A lysine on one of the target's helices sits among the starting nanobody's side chains, where framework residues meet those of CDR2 and CDR3. The target is a BrnT family toxin from Cyanophyceae, and the sequence used may be a single domain of it. All structures here are models, and every binding outcome is predicted from them rather than measured.

Target: MARSRFYLDRLKSTSNVHFPIEMKYQWDNNKATGNLRKHGIDFADAVSIFKDDLAITIFDERFEEERYVTIGIDALGRVLVVVYTVRGDEIRLISARKATRKEQQQYQEG

Starting nanobody: QVQLQESGGGLVQAGGSLRLSCAASGSIAGLAVMGWYRQAPGKQREFVAISTDDDTNYAGSVKGRFTISRDNAKNTVYLQMNSLEPEDTAVYYCNVEGLLDEYWGQGTQVTVSA

Modelled complex:
Amino acid sequence: MARSRFYLDRLKSTSNVHFPIEMKYQWDNNKATGNLRKHGIDFADAVSIFKDDLAITIFDERFEEERYVTIGIDALGRVLVVVYTVRGDEIRLISARKATRKEQQQYQEG
Amino acid sequence: QVQLQESGGGLVQAGGSLRLSCAASGSIAGLAVMGWYRQAPGKQREFVAISTDDDTNYAGSVKGRFTISRDNAKNTVYLQMNSLEPEDTAVYYCNVEGLLDEYWGQGTQVTVSA
Repeated sequence: MARSRFYLDRLKSTSNVHFPIEMKYQWDNNKATGNLRKHGIDFADAVSIFKDDLAITIFDERFEEERYVTIGIDALGRVLVVVYTVRGDEIRLISARKATRKEQQQYQEG
Repeated sequence: QVQLQESGGGLVQAGGSLRLSCAASGSIAGLAVMGWYRQAPGKQREFVAISTDDDTNYAGSVKGRFTISRDNAKNTVYLQMNSLEPEDTAVYYCNVEGLLDEYWGQGTQVTVSA
């Protein structure tokens, strides 16, 4: 499928990610291991971004499955991009990486 | 749709070098991560290297031998492979990731003879 959506220029921010205390975090262990090797980000550390009140969250309207992207600051002071799904009271992480310079600028302006 | 085309693969003797290229066609604005994976016959596809604006990262098995680089003006990422070993024999795939999207090339064969 061709995707013509440009990075952050056309994203809509939402704040409907629910409070982390009541949400359970989960992930596929193989994806977590691969993400750590590829991006240097441990999923267990990345979940701290969900406590960031200034995080920007978007919903991908092009997919039938519920996919969310949150750009936020973690407990280590890093701005991360985290992709996940939401199933009931569970957040399932798919990937986590450091935000690029452009993404950091959009986080700061938002 | 973004299309990715790898080139530069081939047959090389152990100790030799190759440079792979991955050119993107179509719009890659907003696509943050470009990189390389490889898959040997009968094995899982494995991470080799990635490049973002700020970082590079390599699989442990290729650190010190492989170097990823980017030419942003040409929307192209490169993989310089030095000191090649027979264990590097695989199909090498280019990958580009954005916030919500992931694109793969069709792959280029690298064969390293003893």

Numbering runs sequentially along each chain and follows no antibody scheme. The lysine is target K38. In the starting model it forms a salt bridge with binder E97 and a hydrogen bond with Y37, and it lies against Y37, F47 and I50. Binder D54, D55 and D101 pair with target R101, K98 and R62, respectively, while binder L99 and L100 rest on a largely nonpolar surface that includes target V69 and V81. Each mutant is made from the best design so far, the incumbent, and compared with it.

## Mutant 1: V33E

V33E, in CDR1, comes out behind in the prediction. The valine lies against target R97. Glutamate keeps that contact, adds a salt bridge to the same arginine and hydrogen-bonds to target H39, but binder D101 loses its salt bridge to target R62. The new polar contacts may not repay the cost of stripping water from a carboxylate. The starting design remains the incumbent.

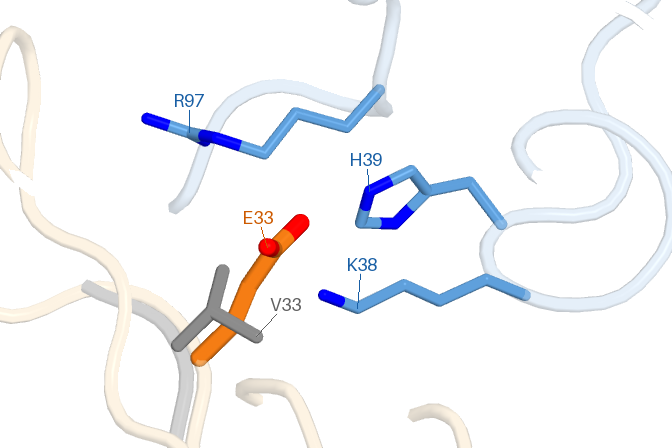
V33E near target K38, H39 and R97, with the old side chain in gray, the new one in orange and target residues in blue. Dashes in these pictures mark polar contacts in a single prediction; some don't hold up in repeat predictions, and the text doesn't count them.

## Mutant 2: D101L

With D101L, in CDR3, the modelled interaction is about as strong as before. Leucine gives up the salt bridge to target R62 and only grazes target Y7. The pose shifts, and binder Y37 and F47 lose their packing against target K38 and R37, respectively. The R62 bridge appears dispensable, so its loss alone is unlikely to explain V33E. D101 is retained.

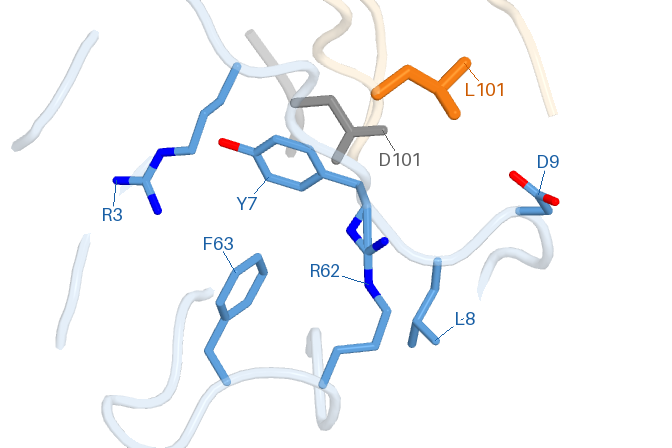
D101L with nearby target residues, including Y7, L8 and R62.

## Mutant 3: E97S

E97S, also in CDR3, is strongly disfavored by the calculation. Serine is short and neutral and cannot replace the glutamate's salt bridge to target K38. The mutant has no reliable modelled pose, which suggests that this charge pair helps to locate the whole nanobody. The mutation is dropped.

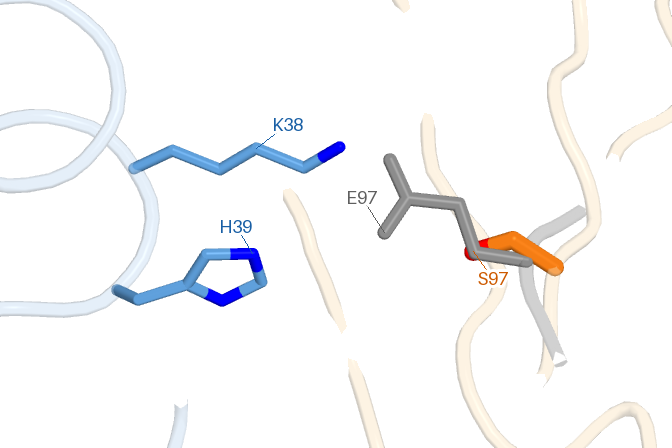
E97S laid onto the incumbent's pose, beside target K38 and H39.

## Mutant 4: N57R

N57R, in CDR2, comes out level in the prediction. Asparagine hydrogen-bonds to the backbone of target R37 and K38. Arginine keeps these bonds, reaches the backbone of L36 and lies against H39. Elsewhere, binder F47 leaves target R37, and the salt bridge from binder D54 to target R101 disappears. Gains and losses may cancel, and N57 stays.

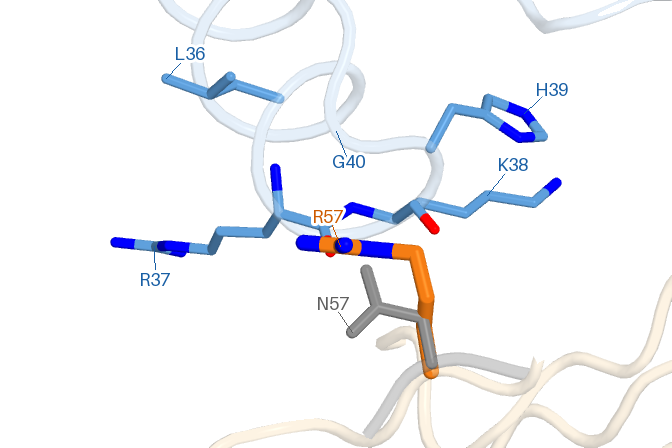
N57R alongside the target segment from L36 to G40.

## Mutant 5: E97D

The modelled interaction gets much weaker with E97D. Aspartate preserves the negative charge that pairs with target K38 but is one methylene shorter, and the complex can no longer be placed with confidence. Charge alone is evidently insufficient, and the carboxylate probably needs glutamate's reach. The incumbent is unchanged.

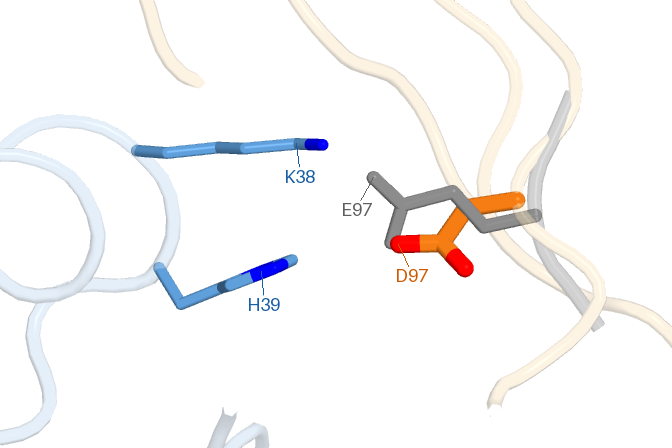
E97D superimposed on the incumbent's pose, with target K38 and H39.

## Mutant 6: E97R

E97R falls far behind in the prediction. Arginine is long, but it puts a positive charge where glutamate paired with target K38, probably turning attraction into repulsion. Again no dependable pose emerges, and E97 is kept.

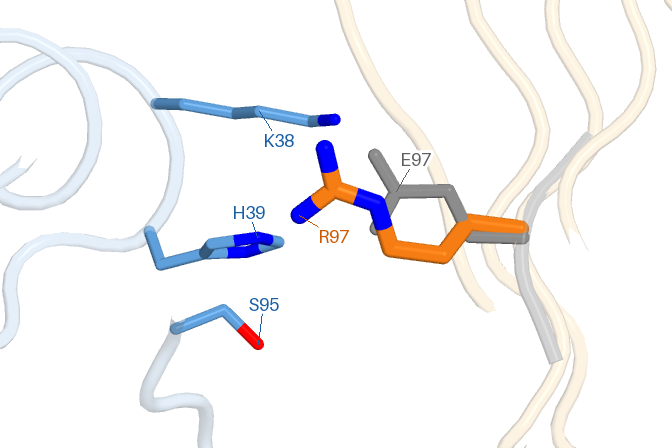
E97R placed on the incumbent's pose, near target K38, H39 and S95.

## Mutant 7: D55E

The calculation neither favors nor disfavors D55E, in CDR2. The aspartate's salt bridge to target K98 gives way to a glancing contact from the longer glutamate, and binder F47 loses its contact with target R37. This bridge seems to contribute little, perhaps because water competes well for both charges. The mutation is not adopted.

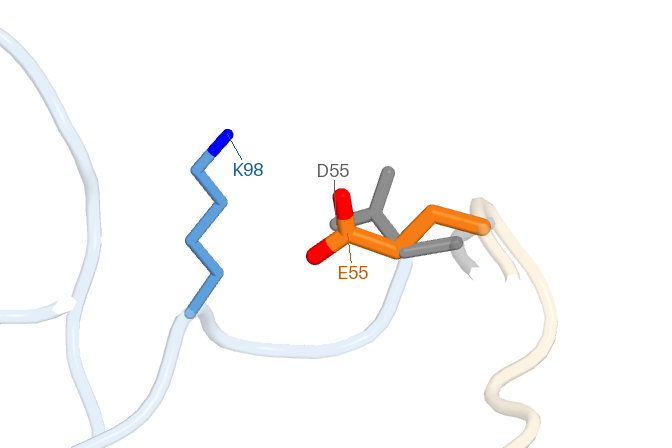
D55E next to target K98.

## Mutant 8: D55T

D55T leaves the modelled interaction essentially unchanged. Threonine removes the charge that paired with target K98 and makes no lasting contact with the target. Binder Y37 and F47 lose packing against target K38 and R37, and binder D54 loses its bridge to target R101. That the prediction tolerates all this suggests these contacts are secondary. The starting design continues as incumbent.

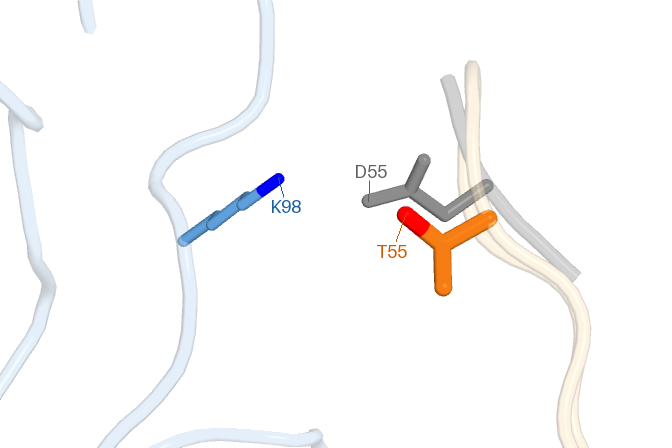
D55T with target K98.

## Mutant 9: L99W

L99W, in CDR3, ties with the incumbent in the prediction. Leucine rests on target V81. The larger indole instead spreads over target L8, I58, V69, I71, E103 and Q106 and hydrogen-bonds to E103. Binder D54 gains packing against target R101 and binder L100 against target F59, while binder F47 leaves target R37. The surface accommodates a large aromatic group, but the contacts do not explain why it brings no advantage. L99 stays.

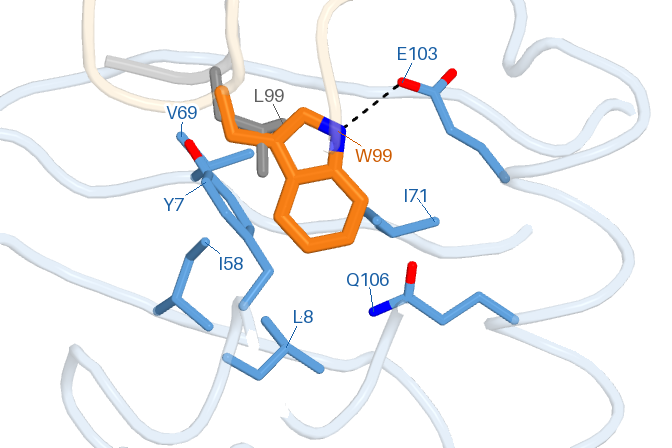
L99W among target residues including L8, I58, V69, I71, E103 and Q106.

## Mutant 10: N57D

The calculation heavily disfavors N57D. Aspartate is nearly the same shape as asparagine, yet the bonds to the backbone of target R37 and K38 give way to a complex with no trustworthy pose. Asparagine and arginine can both donate hydrogen bonds, whereas a carboxylate only accepts them. A likely reading is that this position faces backbone carbonyl oxygens, which would repel aspartate. The mutation is discarded.

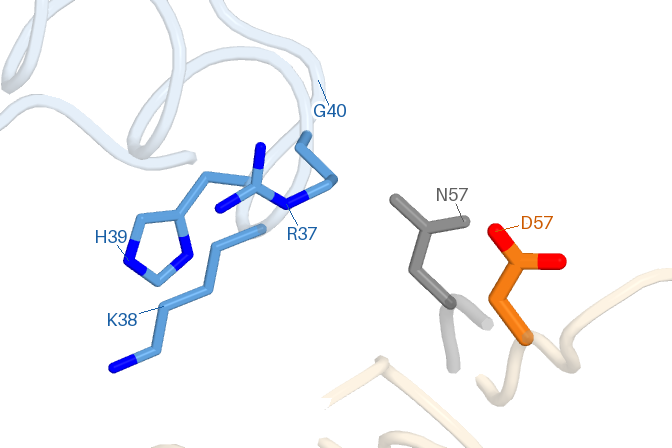
N57D beside target R37, K38, H39 and G40.

## Mutant 11: E97G

With E97G, the modelled interaction gets far weaker. Glycine removes the side chain that pairs with target K38, and the pose is left uncertain. Serine, aspartate, arginine and glycine all share this result, consistent with a need for both negative charge and length. The incumbent keeps its glutamate.

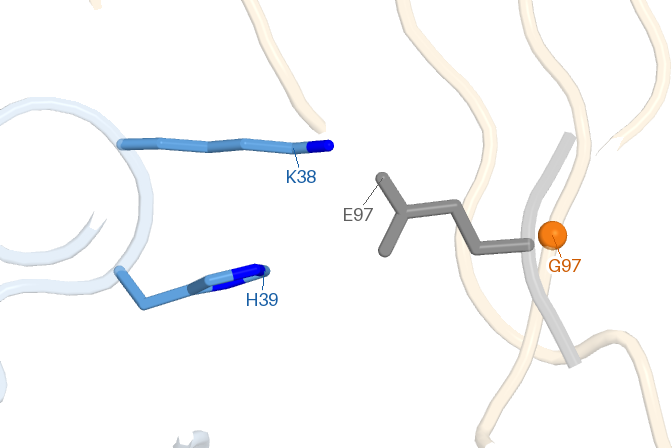
E97G overlaid on the incumbent's pose, with target K38 and H39.

## Mutant 12: D55S

D55S comes out about even in the prediction. Serine forfeits the bridge to target K98 and forms no persistent contact of its own, and the losses at binder Y37, F47 and D54 match those of D55T. Glutamate, threonine and serine are all tolerated here, so the K98 pairing looks optional. D55 is left in place.

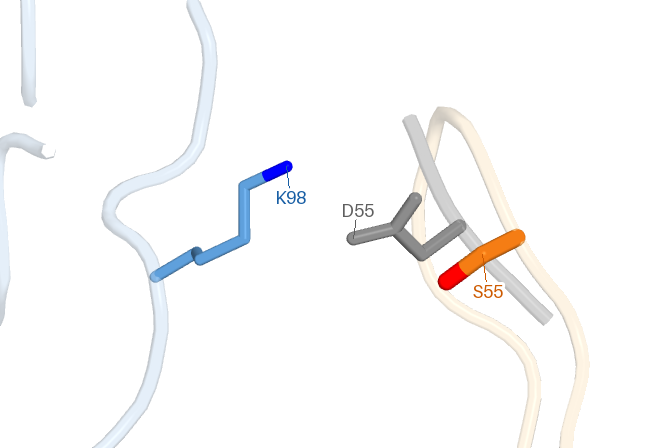
D55S near target K98.

## Mutant 13: I50V

I50V, at the start of CDR2, comes out ahead in the prediction. Valine lies against target K38 as isoleucine does, with one carbon fewer. Binder Y37 no longer packs against K38, nor F47 against target R37, so added contact does not account for the gain. The smaller side chain may let the lysine settle more comfortably. This mutant becomes the incumbent.

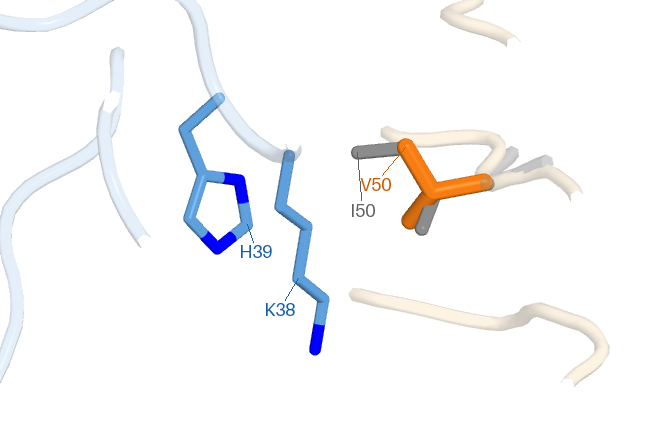
I50V beside target K38 and H39.

## Mutant 14: V50E

V50E is sharply disfavored by the calculation. A carboxylate might seem a natural partner for target K38, but replacing the valine leaves no credible pose. Valine and isoleucine both offer a nonpolar surface, probably to the lysine's hydrocarbon stem. Glutamate may instead bury a charge there or crowd the existing pair with binder E97. V50 is retained.

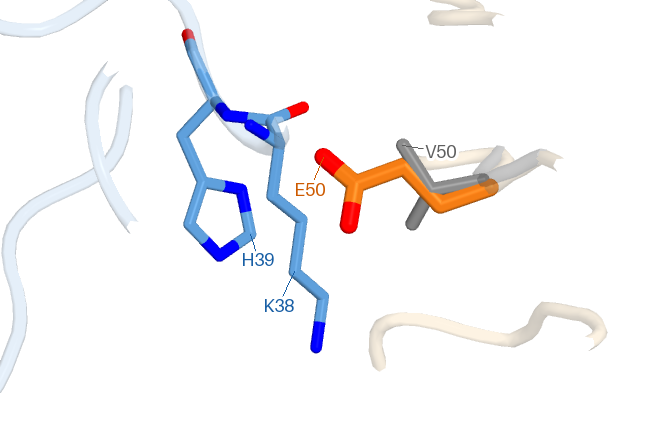
V50E laid onto the incumbent's pose, near target K38 and H39.

## Mutant 15: I28T

The modelled interaction gets stronger with I28T, in CDR1. Neither isoleucine nor threonine touches the target consistently, so the contacts offer no explanation. A smaller, more polar side chain could affect the loop's shape or its exposure to water, though this is conjecture. The new incumbent carries I50V and I28T.

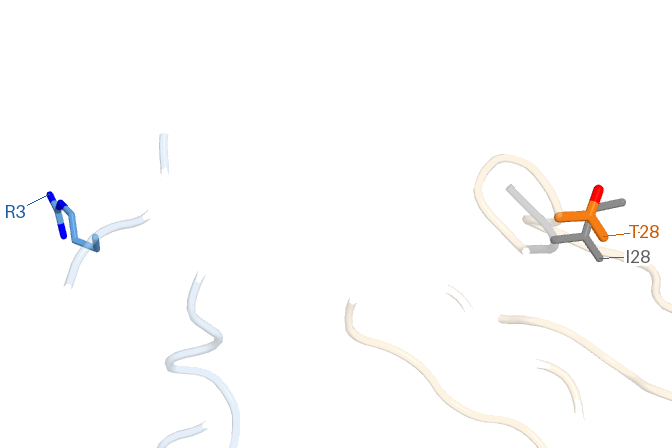
I28T with target R3.

## Mutant 16: G98T

G98T, in CDR3, is favored by the calculation. Threonine only brushes target R97, as glycine does, but the backbone of binder A29 in CDR1 gains a hydrogen bond to target K102. The benefit may be indirect: threonine restricts the backbone more than glycine and could steady the loop between binder E97 and L99. The mutation joins I50V and I28T in the incumbent.

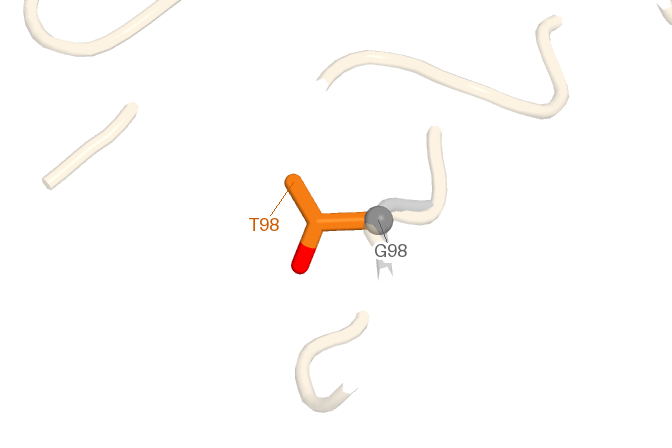
G98T with the previous binder laid onto the new pose and no target residue close enough to be drawn.

## Mutant 17: S27T

S27T, in CDR1, makes no appreciable difference to the prediction. Threonine adds a methyl group while keeping the hydroxyl, and neither residue holds a contact with the target. The mutation is not carried forward.

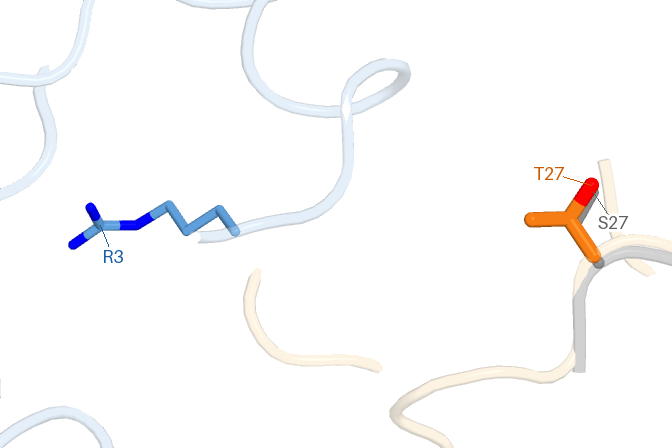
S27T with target R3.

## The final design and what the target favors

The best design combines I28T, I50V and G98T. It comes out far ahead of the starting nanobody in the prediction, and its interface is modelled with confidence.

Final nanobody: QVQLQESGGGLVQAGGSLRLSCAASGSTAGLAVMGWYRQAPGKQREFVAVSTDDDTNYAGSVKGRFTISRDNAKNTVYLQMNSLEPEDTAVYYCNVETLLDEYWGQGTQVTVSA

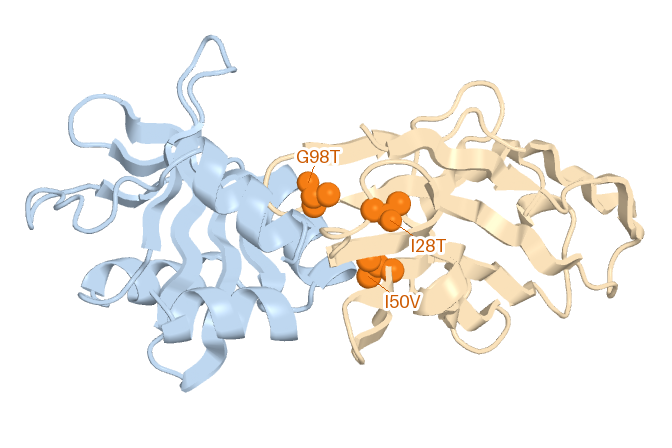
The whole final complex, with the target in pale blue, the binder in pale orange and side chains that differ from the start as orange spheres.

The predictions favor a binder organized around target K38. They call for glutamate at binder position 97 to form the salt bridge, a compact nonpolar residue at 50, with valine preferred to isoleucine, and a hydrogen-bond donor such as asparagine or arginine at 57 for the target backbone. Binder Y37 and F47 complete this site in the final model, although neither is tested by mutation.

Nonpolar side chains cover the neighboring surface. Binder V33 lies against target R97, L99 against target I58, V69, I71 and V81, and L100 against target L11, I58 and V69. Tryptophan at 99 is tolerated without predicted gain. Binder D53 and D54 pair with target R101, D55 with K98 and D101 with R62, but the last two acids can each be replaced at little predicted cost. Threonine is favored at binder positions 28 and 98, apparently through indirect effects.

The calculation disfavors shortening, neutralizing or reversing the charge of binder E97. It also disfavors adding acids simply because the site is basic: glutamate at 33 is a plain setback, and glutamate at 50 or aspartate at 57 a large one. The predictions favor one well-placed carboxylate at target K38, with nonpolar packing and a backbone-facing donor around it.